The target is a DUF4139 domain-containing protein from Eubacteriales, and the sequence used here may represent a single domain of it.

Target sequence: MDYCELCFDRPQPLECRGLGKVRLDAVEGGRRLLGELEIRGPVRLHFVEVEAHRRTWFSGDRALYAVTVYNRSSLPMDRVVVSGGTSAFLEGSVRINGLSQPMEEPGVGVEIPGLDAGCEAVITWQEGLRAEEPLREEPVEVRYEYQFGGEQMDGKTQV

The binding site spans loops and neighbouring strands, and the binder is a 64-residue miniprotein that meets it with two helices.

Starting binder sequence: SYSDEEIQEMIEELYAEKQSVIRQIRAARKNPDLSEEEKEKIVAALIEEAKGIQMRILSLIQQL

Modelled complex:
């Protein structure tokens, strides 16, 4: 390809990062667009999009929570942290992709040490059901970290 | 500035501190001498402390 034309619906910010480099860092259609252009050099363009879904179901005297995190980006995530849950959390119940993580606490944040581009992870935990209180669905925050242009970057989403 | 080896040691110490705070959270939940209101306050403070340690770890990882 001799050239590639990029068109955006809105003005996009460009940042000069020193001699010979320009950076694109914009949000478009629910994804973060990251680009780096060397003057008279190759154009590299990546996008960042992390999506999460939450599901709850019941088994006996317990509620099971599942949070699926999808890395729909063109970049891997170096870390993902899933935070949520209530005081009814059952100690030792956290699993990541079915593997027990007995010291993880959703109130503090469940850490996933990496998530490749195009991959997903499922985080589950359990809470006890309280007969005198209605089930509360507290927000679940998903924070993710990645590298671009030699810099550590992050984002978050909520479900 | 710190060497990569020094940063790795600092990170390891912070993970140990985080685990210690989590054990305190669990001990507070099980403490029969605390009211439910006292447990909630203590656990909330310890959760914030653990979150702070987690953020400190992230900051150090960014220096590697």
């Amino acid at each position: 390809m001799d050239y590639c034309e990029l068109c955006f619906d809105r003005p996009q910010p460009l940042e000069c990062r020193g001699l010979g480099k320009v950076r694109l860092d914009a949000v478009e259609g629910g994804r973060r667009l990251l680009g780096e252009l060397e003057i008279r050099g190759p154009v590299r363009l990546h996008f960042v999009e992390v999506e999460a879904h939450r599901r709850t179901w019941f088994s006996g005297d317990r509620a099971l929570y599942a949070v699926t995190v999808y890395n729909r980006s063109s970049l891997p995530m170096d870390r993902v942290v899933v935070s949520g849950g209530t005081s009814a959390f059952l100690e030792g119940s956290v699993r990541i992709n079915g593997l027990s993580q007995p010291m993880e606490e959703p109130g503090v944040g469940v850490e996933i040490p990496g998530l490749d581009a195009g991959c997903e992870a499922v985080i589950t935990w359990q809470e006890g059901l309280r007969a005198e209180e209605p089930l509360r669905e507290e927000p679940v925050e998903v924070r993710y970290e990645y590298q671009f242009g030699g810099e550590q970057m992050d984002g978050k989403t909520q479900v | 500035s710190y060497s990569d080896e020094e940063i790795q040691e600092m990170i390891e110490e912070l993970y140990a501190e985080k685990q210690s705070v989590i054990r305190q959270i669990r001990a507070a939940r099980k403490n029969p001498d605390l009211s439910e209101e006292e447990k909630e306050k203590i656990v909330a403070a310890l959760i914030e402390e653990a979150k702070g340690i987690q953020m400190r770890i992230l900051s150090l990882i960014q220096q590697l």

The target's loops present acidic E91 and E105 alongside hydrophobic M103 and V108, while its strands carry V81 among the charged R79, E111, R143 and E145. All structures and outcomes described here are computed predictions, not measurements. Each design is compared with the parent sequence, meaning the best one up to that point.

## Design 1: Q54W

Binder Q54, on helix 2, only grazes target V81, V108, G109 and E111. With Q54W, predicted affinity is essentially unchanged, and the substitution is not kept. The tryptophan rests against target R79, V81 and E111, and binder R29 gains a salt bridge to target E91. The cost of shielding charged groups from water may offset the added contact.

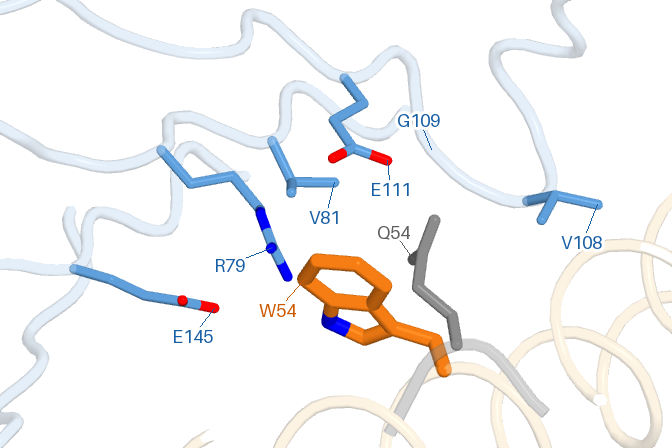
Q54W, with the old side chain in gray, the new one in orange, and target residues including R79, V81 and E111 in blue. Here and below, any dashes link polar atoms that lie close in one sampled model; a bond that most other predictions lack is treated as absent in the text.

## Design 2: R29G

R29G removes a helix 1 side chain that forms a salt bridge with target E105. Computed binding goes down sharply, and the binder can no longer be placed reliably on the target. The lost charge pair is a likely cause, and glycine's flexibility may also weaken the helix.

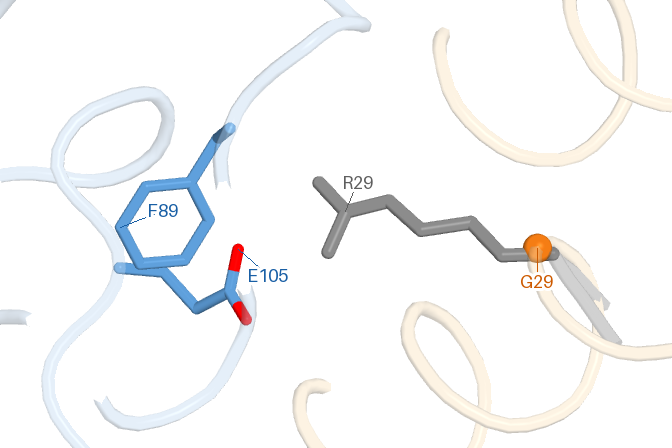
R29G laid onto the parent's pose, near target F89 and E105.

## Design 3: L58W

On helix 2, binder L58 lies against target R79 and E145. The L58W design is a better predicted binder and becomes the parent sequence. The tryptophan contacts target V81, R143 and E145, while binder Q62 loses its packing against target Q152. The gain may come from a side chain that reaches farther across the strands than leucine does.

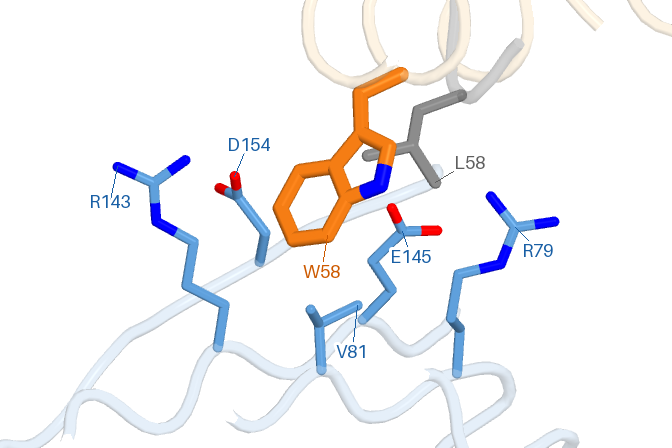
L58W among target R79, V81, R143 and E145.

## Design 4: I47K

I47K puts a charge on helix 2 where isoleucine touches target V108. Predicted affinity is lower. The lysine lies against target G107 instead, and binder R26 loses its hydrogen bond to the backbone of target E104, although binder Q62 regains contact with target Q152. A branched hydrocarbon probably suits the valine better than a flexible, charged chain.

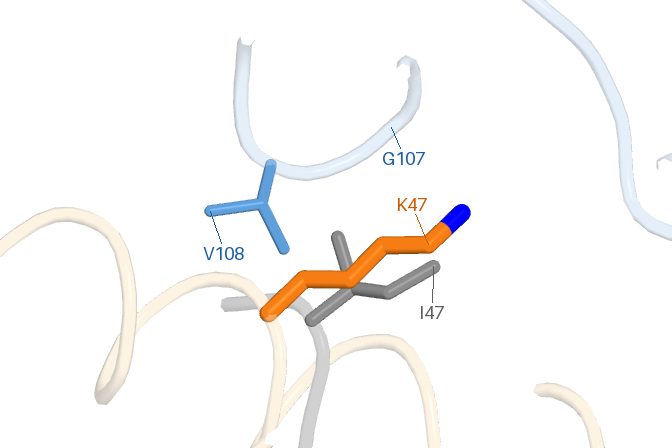
I47K beside target G107 and V108.

## Design 5: R26K

Binder R26, on helix 1, packs against target E91 and M103, hydrogen-bonds to the backbone of P102 and E104, and forms a salt bridge with E105. R26K retains the positive charge. This design is a much poorer predicted binder, with no dependable binding mode. Charge alone appears insufficient: lysine's amine probably cannot span the partners reached by arginine's broad, flat guanidinium group.

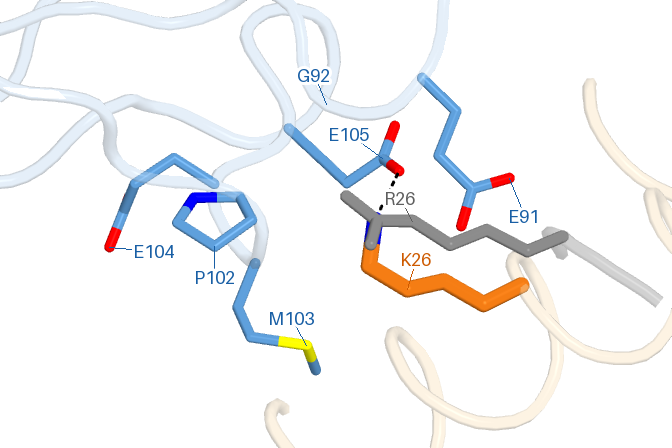
R26K with target E91 and the loop from P102 to E105.

## Design 6: W58K

W58K replaces the binder's ring lying against target V81, R143 and E145 with a flexible, positive side chain. Computed binding stays about level, and the parent sequence keeps W58. The lysine forms a salt bridge with target E145 but sits near the like-charged R79, and binder I47 adds contact with target G107. Charge pairing may compensate for lost packing, which suggests that this position does not require an aromatic ring.

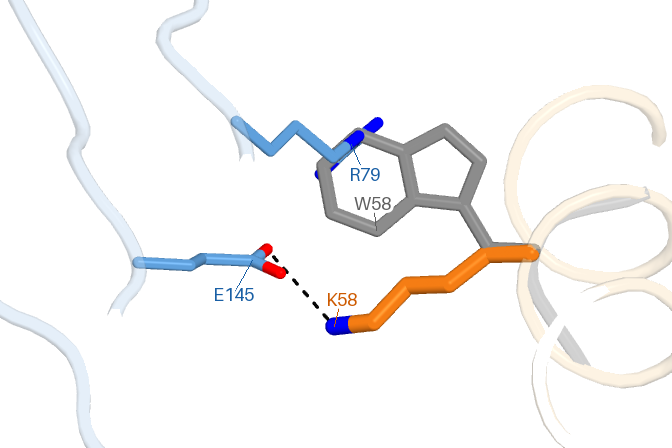
W58K near target R79 and E145, with the parent laid onto the new pose.

## Design 7: R26P

R26P places proline where the binder's arginine engages target E91 and the loop from P102 to E105. Predicted affinity is far lower, and the position of the binder becomes uncertain. Proline cannot supply arginine's polar contacts, and its lack of a backbone amide hydrogen may additionally distort helix 1.

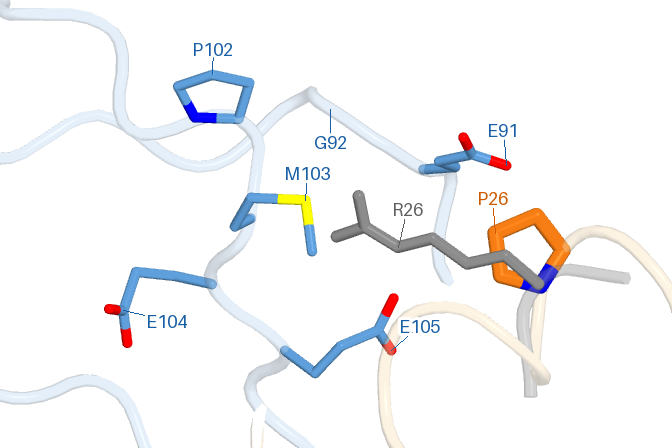
R26P laid onto the parent's pose, facing target E91, M103 and E105.

## Design 8: K51N

Binder K51, on helix 2, makes only glancing contact with target G107 and V108. With K51N, computed binding goes down steeply, leaving no well-defined complex. Such light contacts do not explain so large a loss, though asparagine's weak preference for helices may contribute.

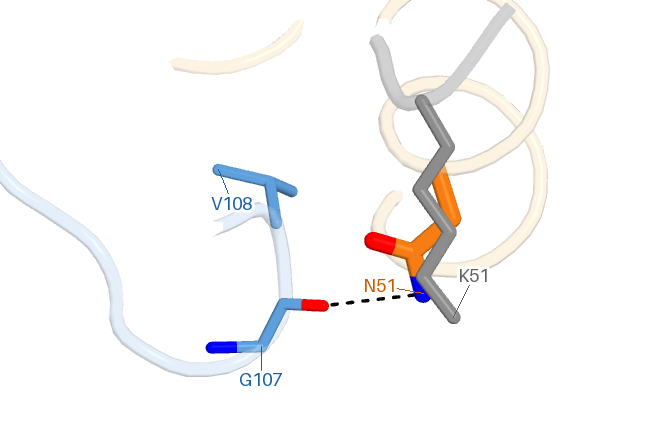
K51N next to target G107 and V108.

## Design 9: R26A

R26A trims to a methyl group the binder side chain that bonds with target E105 and the nearby backbone. The result is a far poorer predicted binder that finds no reliable placement. Because alanine favors helices, the loss points to the missing arginine contacts more than to a damaged fold.

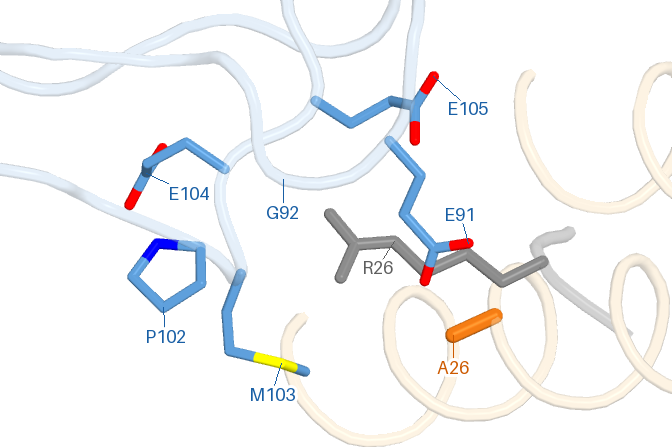
R26A opposite target E91, P102, M103, E104 and E105.

## Design 10: R26D

R26D reverses the charge of the binder residue that touches target E91 and pairs with E105. Predicted affinity is much lower, and no convincing complex emerges. Aspartate cannot donate arginine's hydrogen bonds, and the nearby glutamates would be expected to repel it.

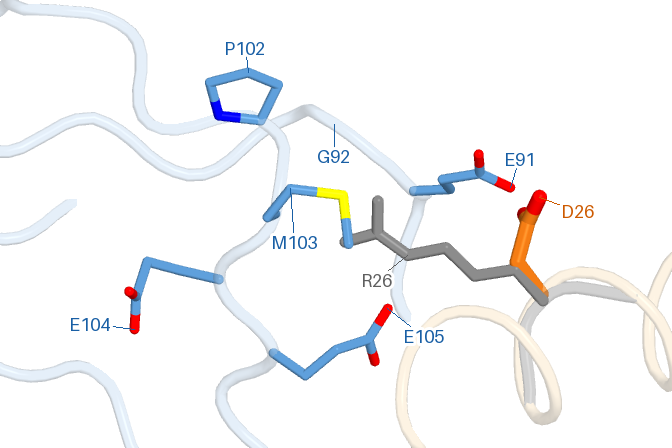
R26D laid onto the parent's pose, with target E91, E104 and E105.

## Design 11: Y15A

In the parent sequence, Y15 on helix 1 hydrogen-bonds to target R79 and E111. Y15A removes both its ring and its hydroxyl. Computed binding goes down markedly, and the binder's orientation is unresolved. The tyrosine plausibly ties helix 1 to the strands across a gap that alanine cannot bridge.

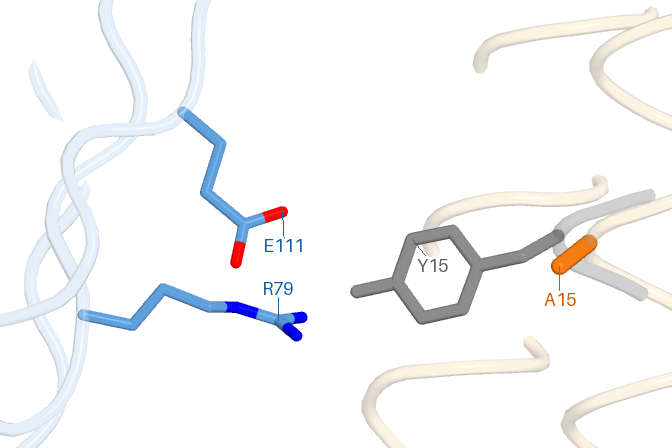
Y15A with target R79 and E111.

## Design 12: R26L

R26L introduces a hydrophobic side chain where the binder's arginine lies against target M103 and bonds to the surrounding loop. This is a much poorer predicted binder, without a trustworthy arrangement on the target. Leucine could in principle pack against methionine, so the result suggests that the position depends on arginine's polar tip.

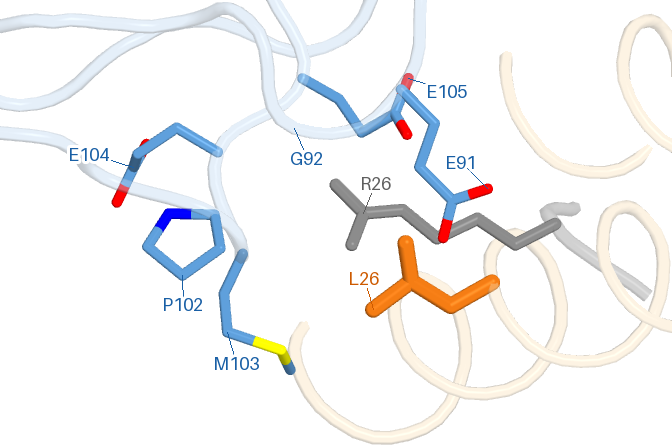
R26L near target E91, P102, M103 and E105.

## Design 13: I22N

Binder I22, a helical turn from R26, sits against target M103 and E105. I22N makes this position polar. Predicted affinity is far lower, and the modelled complex is too uncertain to show new contacts. An amide is probably a poor replacement for hydrocarbon against the methionine, since it must shed water to pack there.

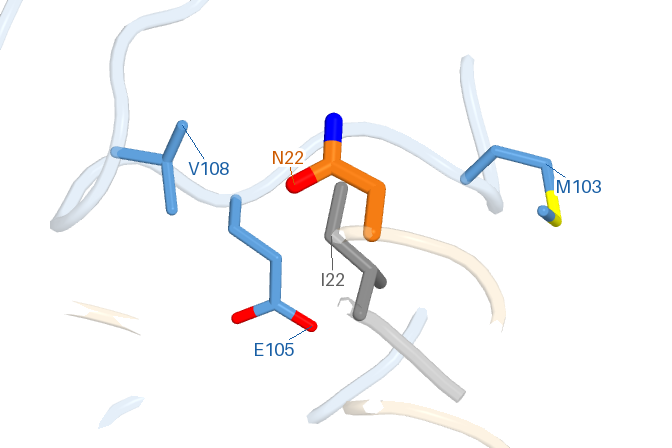
I22N beside target M103, E105 and V108.

## Design 14: R29M

R29M exchanges the binder arginine paired with target E105 for a long, uncharged side chain. Computed binding goes down heavily, with no settled position for the binder. Methionine suits helices, unlike the glycine tried here earlier, so the missing salt bridge is the simplest explanation for both results.

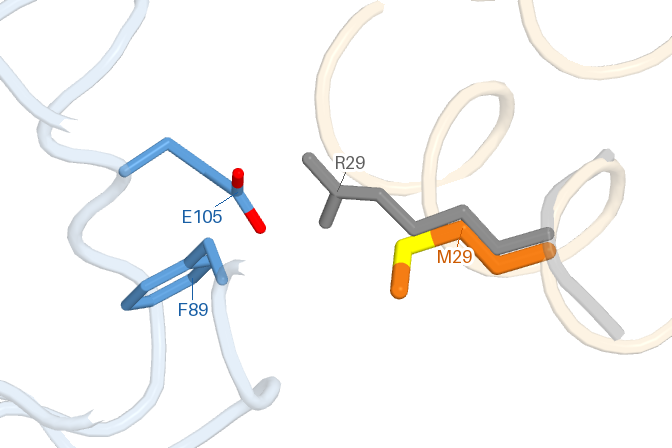
R29M laid onto the parent's pose, beside target F89 and E105.

## Design 15: S59R

Binder S59, on helix 2, has no consistent contact with the target. The S59R design is a far better predicted binder, and the substitution joins L58W in the parent sequence. The arginine makes no persistent contact in this design either, so direct interactions do not account for the gain. Longer-range attraction to target E145 and a more stable helix are both possibilities.

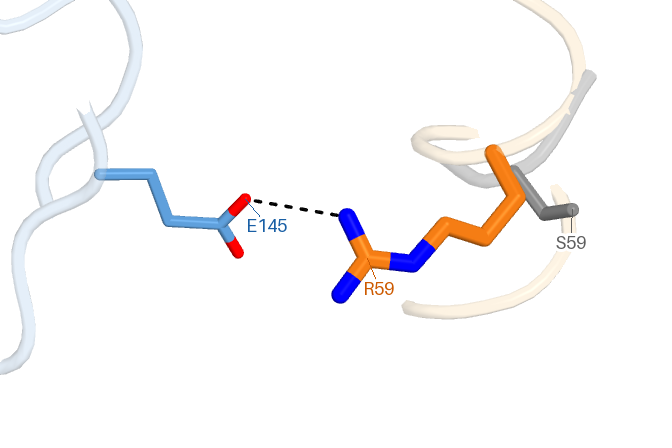
S59R and target E145, with the parent laid onto the new pose.

## Design 16: M55D

M55D introduces a negative charge on helix 2, where methionine makes no lasting contact with the target. Predicted affinity is higher, and the substitution is carried forward. The aspartate forms a salt bridge with target R79. Binder R59 now also lies near that like-charged residue, and binder W58 loses its packing against target E145. The new charge pair probably outweighs these costs and may ease repulsion between the arginines.

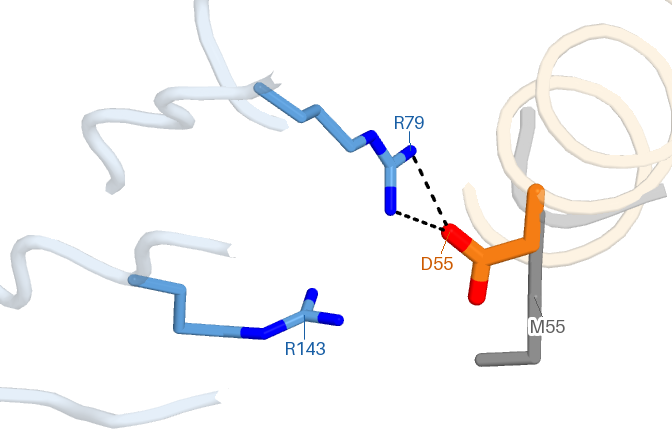
M55D with target R79 and R143.

## Design 17: A50R

Binder A50, on helix 2, rests against target V108, and A50R replaces its methyl group with a long, charged chain. The design is a much poorer predicted binder with no credible fit to the site, so the parent sequence stands. There is probably too little room for arginine where the helix meets this loop.

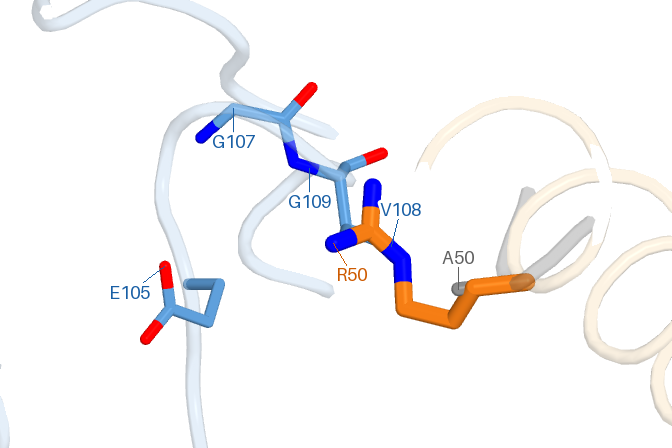
A50R laid onto the parent's pose, near target E105, G107, V108 and G109.

## Final design and target preferences

The best design overall is design 16, L58W+S59R+M55D, whose predicted affinity is far higher than that of the starting binder.

Final binder sequence: SYSDEEIQEMIEELYAEKQSVIRQIRAARKNPDLSEEEKEKIVAALIEEAKGIQDRIWRLIQQL

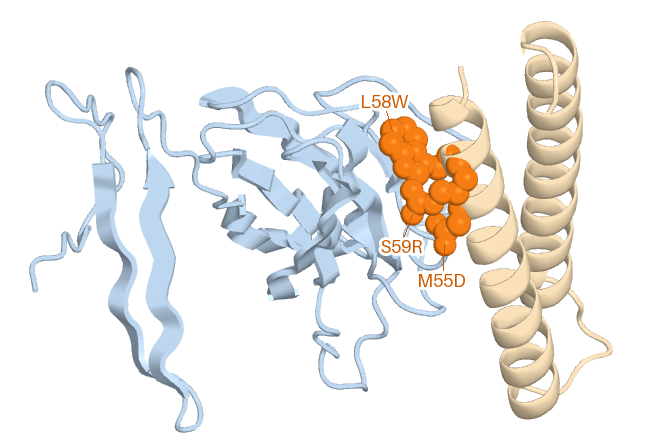
The whole final complex, with the target in pale blue, the binder in pale orange, and the side chains changed by L58W+S59R+M55D as orange spheres.

The final interface is predicted with confidence. In this model, binder D55 pairs with target R79, while binder W58 lies against target D78 and R79 and hydrogen-bonds to E145. Binder R59 remains close to target R79 but also shows a salt bridge to E145, which was not evident when the substitution was introduced. Binder Q19, K30 and Q62 contact target M103, E91 and Q152, respectively, but no design tests their importance.

At the target's loops, the predictions favor arginine at binder positions 26 and 29, both paired with target E105. Position 26 also bonds to the loop backbone and tolerates none of the replacements tried, even lysine. Nonpolar packing accompanies these charges, with binder I22 against target M103, and binder I47 and the small A50 against target V108. The changes to avoid are removing either arginine, making position 22 polar, or placing a long, charged side chain at 47 or 50. Lysine is also preferred to asparagine at binder position 51, which packs against target V108 in the final model.

On the side facing the strands, the predictions favor aspartate at binder position 55, opposite target R79, and arginine at binder position 59. Position 58 suits a long side chain able to engage target E145, with tryptophan and lysine faring about equally where they are compared. Trimming binder Y15 to alanine is strongly disfavored, so the predictions support keeping the tyrosine, although its hydrogen bonds do not appear in the final model.